The target was a DUF2442 domain-containing protein from Segatella maculosa, possibly a single domain of the full protein.

Target sequence: MILNITNVEYLGDYSLLCLFNNGKKKKVKLTPLLSYPAFEELKDKRKFVQFGLDGTIFWSNSTTISPEYLFEHGVNEI

The binder was an 88-residue minibinder.

Starting design: DEESEEEVLNLLTQIENHLRQGDFEGARAVIEQIRNPRFKRRYNIKVRNAEKFLREEGFSEAEDAEFIDFVIDRFLTLSREFLEFLRQ

Modelled complex:
């Protein structure tokens, strides 16, 4: 199955609540990614919250996060 | 049944007007008129995130105004993508 994100909500503090196409819902804190150069400008929360969703999560600077990463690093929400 | 280019441009103008007035409910009502479910979801995410940020992290009137300008620019970019989609 190709994993997709069907909905996403910003929870504050660089955290996202992701709903996946397999019905799972996971909370993912993205703070560890901010140490990478591609995520440097996203330390500014004004820019971070402007992510889009089109199967994956992306920002206007071409930075993306795969659904697989979010699924593997997320904590289950019930 | 897809939106016309004129409809997308009108949506953008209305969203901008509502956001400059701090009227997130008005902006959501405009977004609800979008028929394309993929783009409707993308617009909804942006307005929801903007409102949440201002309620939880906003500061001065000047800083809030700067943030709203940034959000409007992001809606412009999204609307440009929607227009490009419609032209395929």
């Amino acid at each position: 199955m190709i994993l997709n994100i069907t909905n996403v909500e910003y929870l504050g503090d660089y955290s996202l609540l992701c709903l996946f196409n397999n019905g799972k819902k996971k909370k993912v804190k993205l703070t560890p990614l901010l140490s990478y150069p591609a995520f440097e400008e996203l330390k500014d929360k004004r820019k971070f919250v402007q992510f889009g969703l089109d199967g994956t999560i992306f920002w206007s600077n071409s930075t993306t996060i795969s659904p697989e990463y979010l699924f593997e690093h997320g904590v289950n929400e019930i | 049944d897809e939106e016309s280019e004129e409809e997308v441009l009108n949506l953008l103008t209305q969203i901008e007007n509502h956001l400059r007035q701090g009227d997130f409910e008005g902006a959501r009502a405009v977004i609800e008129q979008i028929r394309n479910p993929r783009f409707k979801r993308r617009y909804n995410i942006k307005v929801r995130n903007a409102e949440k940020f201002l309620r939880e992290e906003g500061f001065s009137e000047a800083e809030d105004a700067e943030f709203i300008d940034f959000v409007i620019d992001r809606f412009l970019t999204l609307s440009r993508e929607f227009l490009e989609f419609l032209r395929q």

The site on the target comprised strand residues Thr6 to Tyr10, Gly12 and Phe58, helical residues Lys45, Arg46, Lys47 and Val49, and loop residues Asp13, Gln50, Phe51, Leu53 and Asp54. The binder faced it with helices 3 and 4 and the loop between them. All structures and binding effects described here were computed, not measured. Mutations were always in the binder, and each mutant was built from and compared with the current lead, initially the starting design.

The first mutant combined R48E and E57D. Arg48, in helix 3, had hydrogen-bonded to target Asn7 and the Val8 backbone, while Glu57, in the loop, had formed a salt bridge with target Lys45. Predicted binding was essentially unchanged, and neither mutation was kept. Glu48 made no steady contact, but Asp57 preserved the bridge, suggesting that a shorter acid sufficed and that the arginine's hydrogen bonds were dispensable.

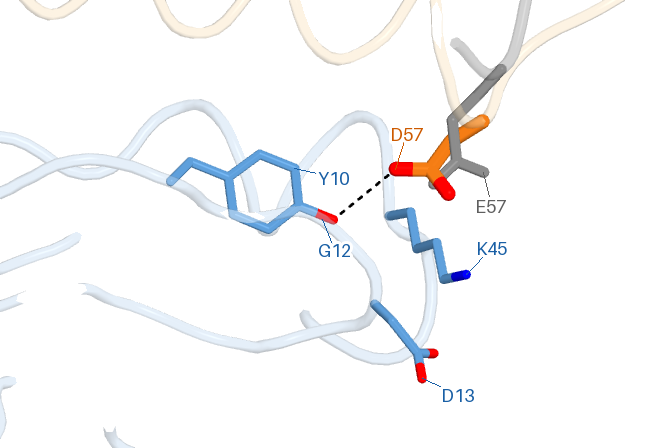
E57D near target Tyr10, Gly12, Asp13 and Lys45, with the old side chain gray, the new one orange and target residues blue. Throughout, dashed lines are the polar contacts of just the one model drawn; the text follows the consensus of the predictions, so the two can differ.

F67M replaced a helix 4 ring that had rested against target Arg46 and Val49. The predicted effect was negative, and Phe67 stayed. The mutant could not be placed confidently on the target; a flexible methionine may have been a poor substitute for the broad, rigid ring.

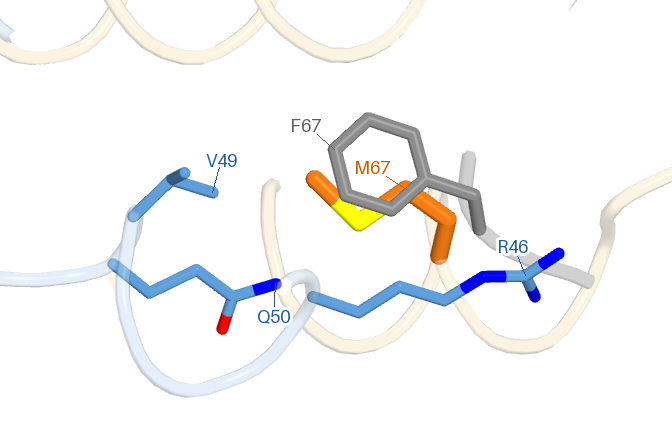
F67M with target Arg46, Val49 and Gln50.

I45L and E57K were tested together. Ile45, in helix 3, had sat against the target's hydrophobic Val8, Phe51 and Leu53, and Glu57 had paired with target Lys45. By the model, this mutant was less likely to bind, and it was discarded. No reliable binding arrangement emerged. Altered branching at position 45 or charge repulsion at 57 could have been responsible.

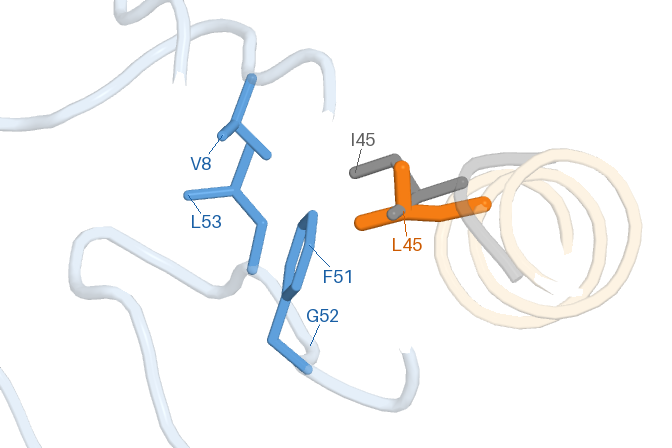
I45L with target Val8, Phe51, Gly52 and Leu53.

In helix 4, F70T was paired with R74M. Phe70 had contacted target Lys47 and Gln50, and Arg74 had lain against Gln50 and hydrogen-bonded to target Ser60. The predicted effect was neutral, leaving the current lead in place. Thr70 hydrogen-bonded to Gln50 and Met74 packed against it, so neither the ring nor the Ser60 bond appeared essential.

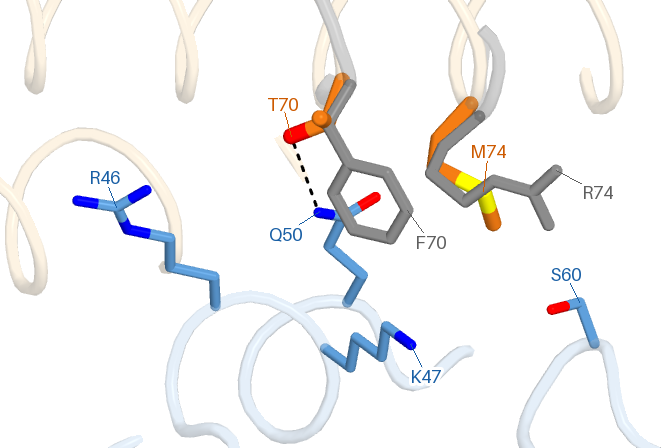
F70T and R74M with target Arg46, Lys47, Gln50 and Ser60.

R74N and L83I also lay in helix 4, where Arg74 had reached target Gln50 and Ser60 and Leu83 had made no lasting contact. Predicted binding was improved, and both mutations were carried forward. Asn74 retained only the Gln50 packing, Ile83 remained off the interface, and binder Arg42 gained a salt bridge with target Asp54. A compact amide may have suited the neighboring glutamine, although the two mutations were not separated.

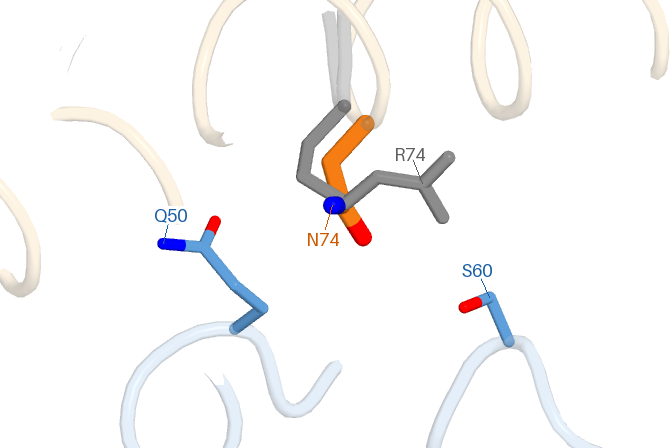
R74N with target Gln50 and Ser60.

F70M was then tested alone. In the current lead, Phe70 had covered target Arg46, Lys47 and Gln50. The predicted effect was positive, and this mutant became the current lead. Met70 stayed on Arg46 and Lys47 but left Gln50, while binder Asn49 moved a hydrogen bond from the backbone of target Val49 to that of Tyr10. Methionine's flexibility probably let it fit along the aliphatic stems of the two basic residues.

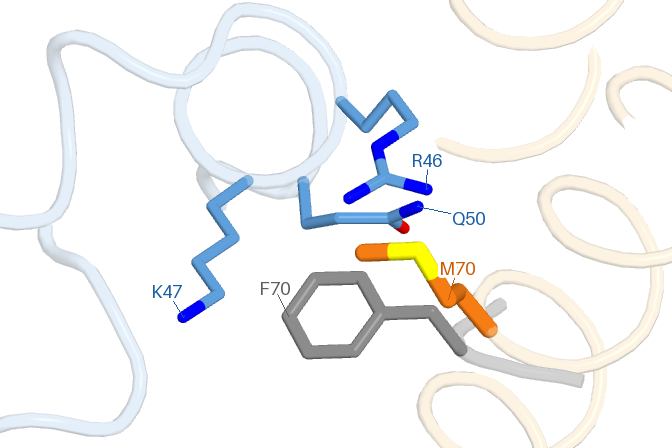
F70M with target Arg46, Lys47 and Gln50.

R48S shortened the arginine that had hydrogen-bonded to target Asn7 and the Val8 backbone. The model found the mutant about as likely to bind as before, so Arg48 remained. Ser48 had no steady partner, again implying that these bonds contributed little.

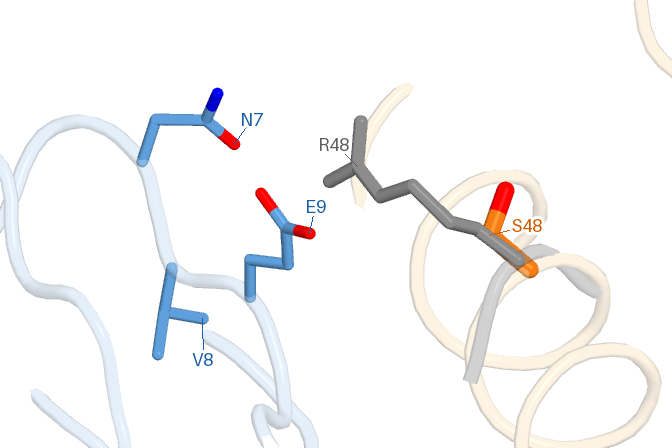
R48S with target Asn7, Val8 and Glu9.

F53K was combined with V71T. Phe53, in helix 3, had packed against target Lys45, Arg46 and Val49, whereas Val71, in helix 4, had only grazed target Gln50. Predicted binding was sharply reduced, and both mutations were dropped. Lys53 kept Lys45 and Val49 but lost Arg46, Thr71 hydrogen-bonded to Gln50, and the bond from binder Asn49 returned to the Val49 backbone. A positive charge beside two basic target residues was the likelier cause, though V71T could not be excluded.

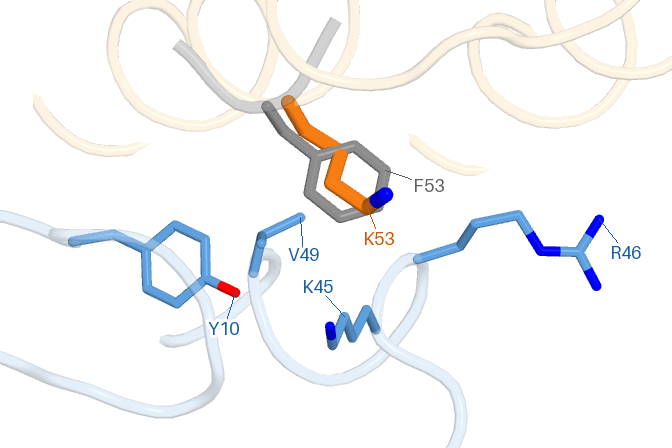
F53K with target Tyr10, Lys45, Arg46 and Val49.

F53L altered the same ring on target Lys45, Arg46 and Val49. This mutant was more likely to bind, by the model, and replaced the current lead. Leu53 retained those partners, binder Asn49 switched from the target's Tyr10 backbone to Val49, and binder Arg48 lost its bond to Val8. The smaller hydrophobic side chain may have settled more closely, but the contacts alone did not explain the gain.

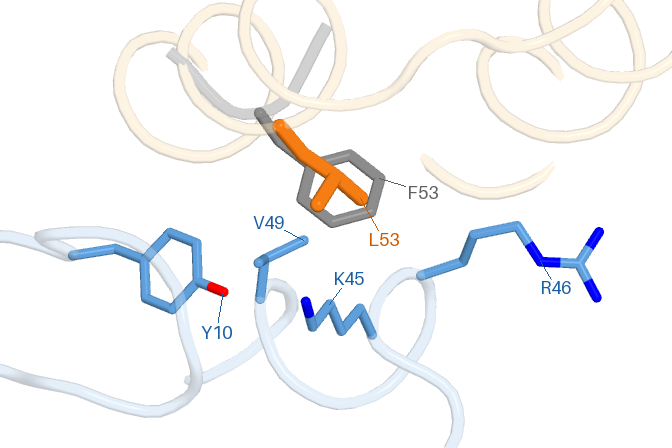
F53L with target Tyr10, Lys45, Arg46 and Val49.

R48K and E56K both lay in helix 3. Arg48 by then only brushed target Val8 and Glu9, and Glu56 lightly touched target Leu11 and Gly12. The predicted effect was negative, and the pair was set aside. Lys48 packed against Glu9, Lys56 hydrogen-bonded to the Leu11 backbone, and binder Lys52 gained bonds to Glu9 and the Tyr10 backbone. Since position 48 had tolerated other changes, the loss more plausibly arose from reversing the charge at 56, near target Lys45.

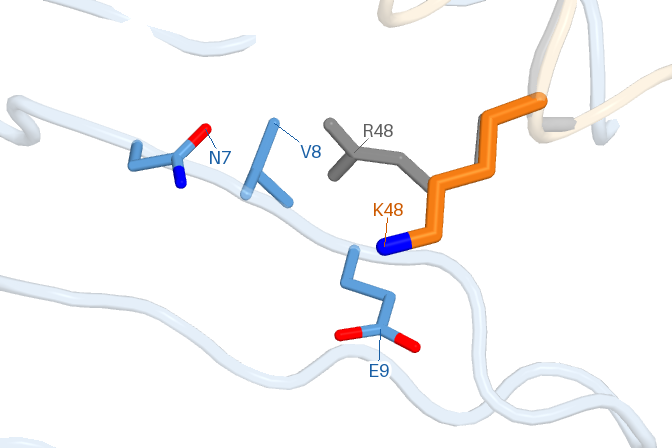
R48K with target Asn7, Val8 and Glu9.

R48N and L53Y changed the arginine at the edge of target Val8 and Glu9 and the leucine on target Lys45, Arg46 and Val49. Predicted binding stayed about the same, and the current lead was retained. Asn48 made no steady contact, while Tyr53 kept the leucine's partners. Binder Asn49 and Glu57 gained hydrogen bonds to target Tyr10, but binder Phe59 left Arg46. These shifts may have offset one another, and position 53 evidently still had room for a ring.

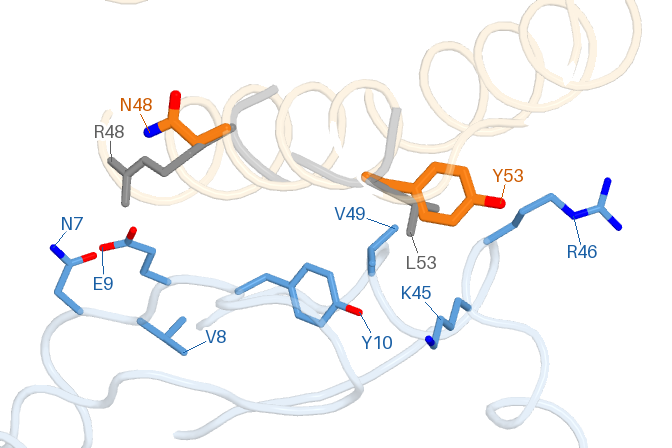
L53Y and R48N with target Asn7, Val8, Glu9, Tyr10, Lys45, Arg46 and Val49.

Elsewhere in helix 3, R38K accompanied K52A. Arg38 had formed a salt bridge with target Asp54, and Lys52 had leaned on target Tyr10 and Leu11. Predicted binding improved, and both were adopted. Lys38 preserved the bridge, and Ala52 scarcely reached Tyr10, which now packed against binder Asn49 and hydrogen-bonded to both it and binder Glu56. Trimming the lysine may have cleared their approach, although R38K could also have contributed.

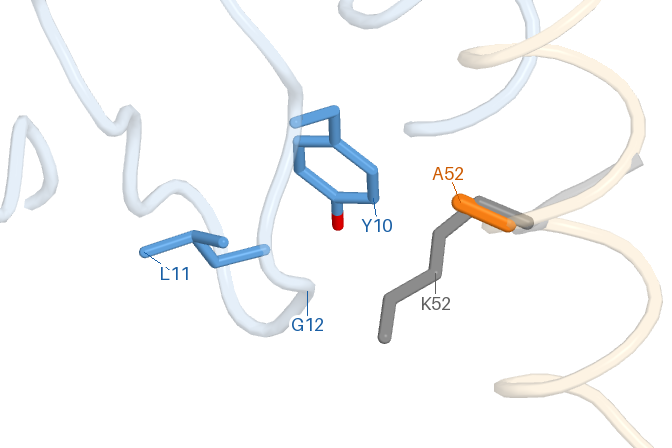
K52A with target Tyr10, Leu11 and Gly12.

F85S replaced a helix 4 residue that had no persistent contact with the target. The predicted effect was negligible, and the mutation was not kept. Ser85 likewise made no contact, consistent with its distance from the site.

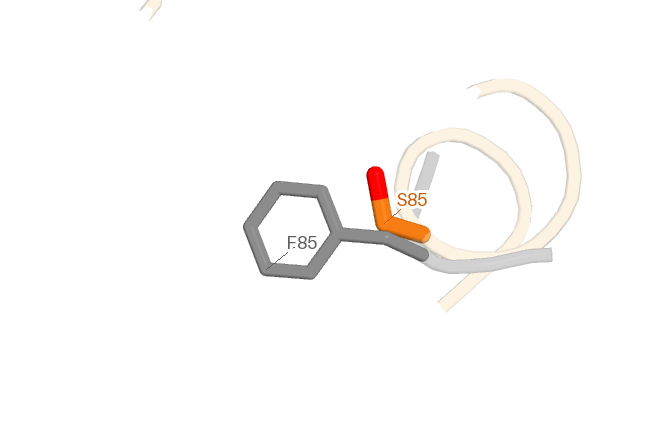
F85S, with no target residue close enough to be drawn.

E56Y and M70H were introduced together. Glu56 had by then formed a salt bridge with target Lys45, hydrogen-bonded to Tyr10 and the Asp13 backbone, and packed against Tyr10, Gly12 and Lys45; Met70 had rested on target Arg46. The mutant was far less likely to bind, by the model, and was rejected. Tyr56 lay against Leu11 and Gly12, and His70 only skimmed Gln50. Binder Ile45 lost target Val8 and Phe51, and binder Lys46 lost its Gln50 bond. Renewed bonds from binder Arg48 and packing by Ala52 did not compensate. Either mutation could have unseated the binder.

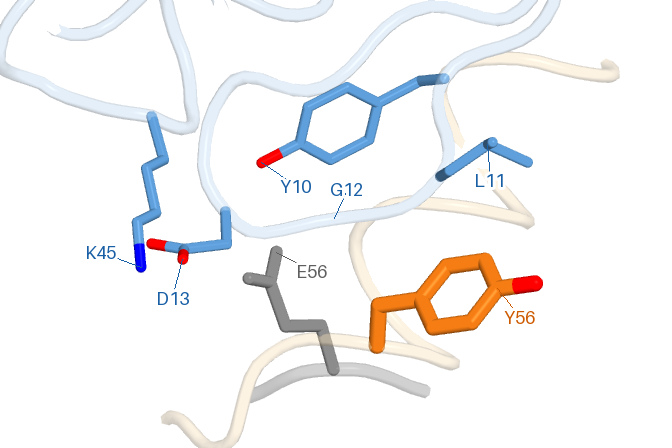
E56Y with target Tyr10, Leu11, Gly12, Asp13 and Lys45.

R28L and K46L replaced two basic residues. Arg28, in helix 2, had no steady target contact, while Lys46, in helix 3, had hydrogen-bonded to the backbone of target Gln50. The predicted effect was positive, and the pair entered the current lead. Neither leucine held a contact, but new hydrogen bonds joined binder Arg41 to target Asn7 and binder Asn74 to Gln50. The benefit therefore seemed indirect and could not be assigned to either mutation.

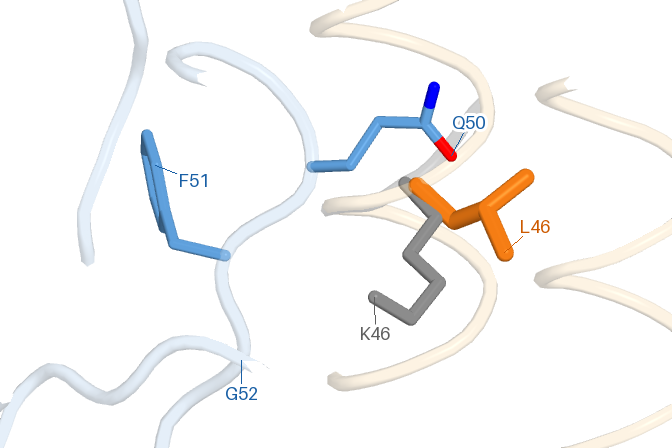
K46L with target Gln50, Phe51 and Gly52.

E56L was tested alone, replacing the glutamate that had engaged target Tyr10, Gly12, Asp13 and Lys45. Predicted binding was reduced, so Glu56 was retained. Leu56 packed against Leu11 and Gly12 but could form none of the polar bonds. Binder Arg41 also left target Asn7, although binder Lys38 regained its bridge to Asp54. Together with the lysine and tyrosine mutants, this pointed to a need for the carboxylate.

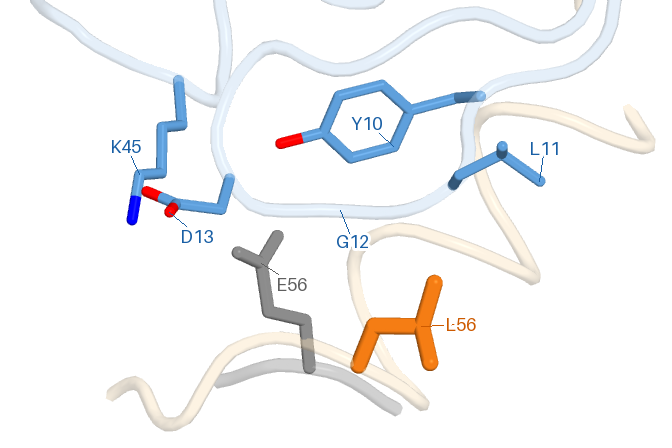
E56L with target Tyr10, Leu11, Gly12, Asp13 and Lys45.

The best design overall carried R28L, R38K, K46L, K52A, F53L, F70M, R74N and L83I. Its modelled interface was confident, and its predicted binding was greatly improved over the start.

Final design: DEESEEEVLNLLTQIENHLRQGDFEGALAVIEQIRNPKFKRRYNILVRNAEALLREEGFSEAEDAEFIDMVIDNFLTLSREFIEFLRQ

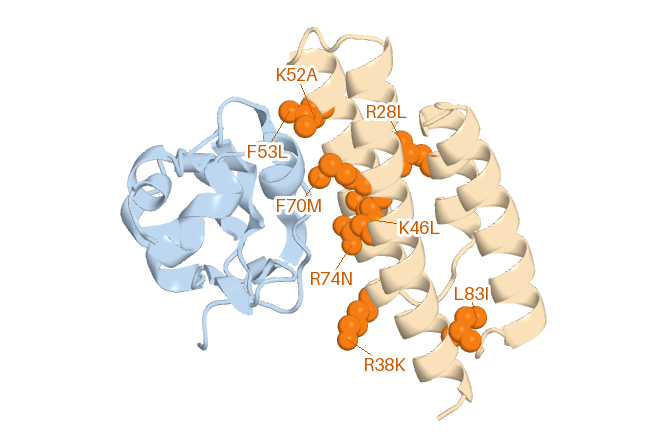
The final complex, with the target pale blue, the binder pale orange and side chains that differ from the start as orange spheres.

For this target, the predictions favored hydrophobic side chains along the Lys45, Arg46 and Val49 patch: leucine, or possibly tyrosine, at binder position 53, phenylalanine at 67 and methionine at 70, supported by Phe59. Binder Ile45 covered target Val8, Phe51 and Leu53, though it was never varied alone. Acids complemented the basic patch, with binder Glu56 linking target Lys45, Tyr10 and Asp13, an acid at 57 also pairing with Lys45, and Glu66 pairing with Arg46. Binder Asn49 bonded to the target's Tyr10 and Val49 backbones, perhaps helped by a small residue at 52, while Arg41 engaged target Thr6 and Asn7, and Asn74 engaged Gln50. Positions 48 and 85 appeared permissive. The predictions argued against methionine at 67 and against losing the acid at 56. Less certainly, because they came from paired mutations, they also disfavored lysine at 53 or 57, leucine at 45 and histidine at 70.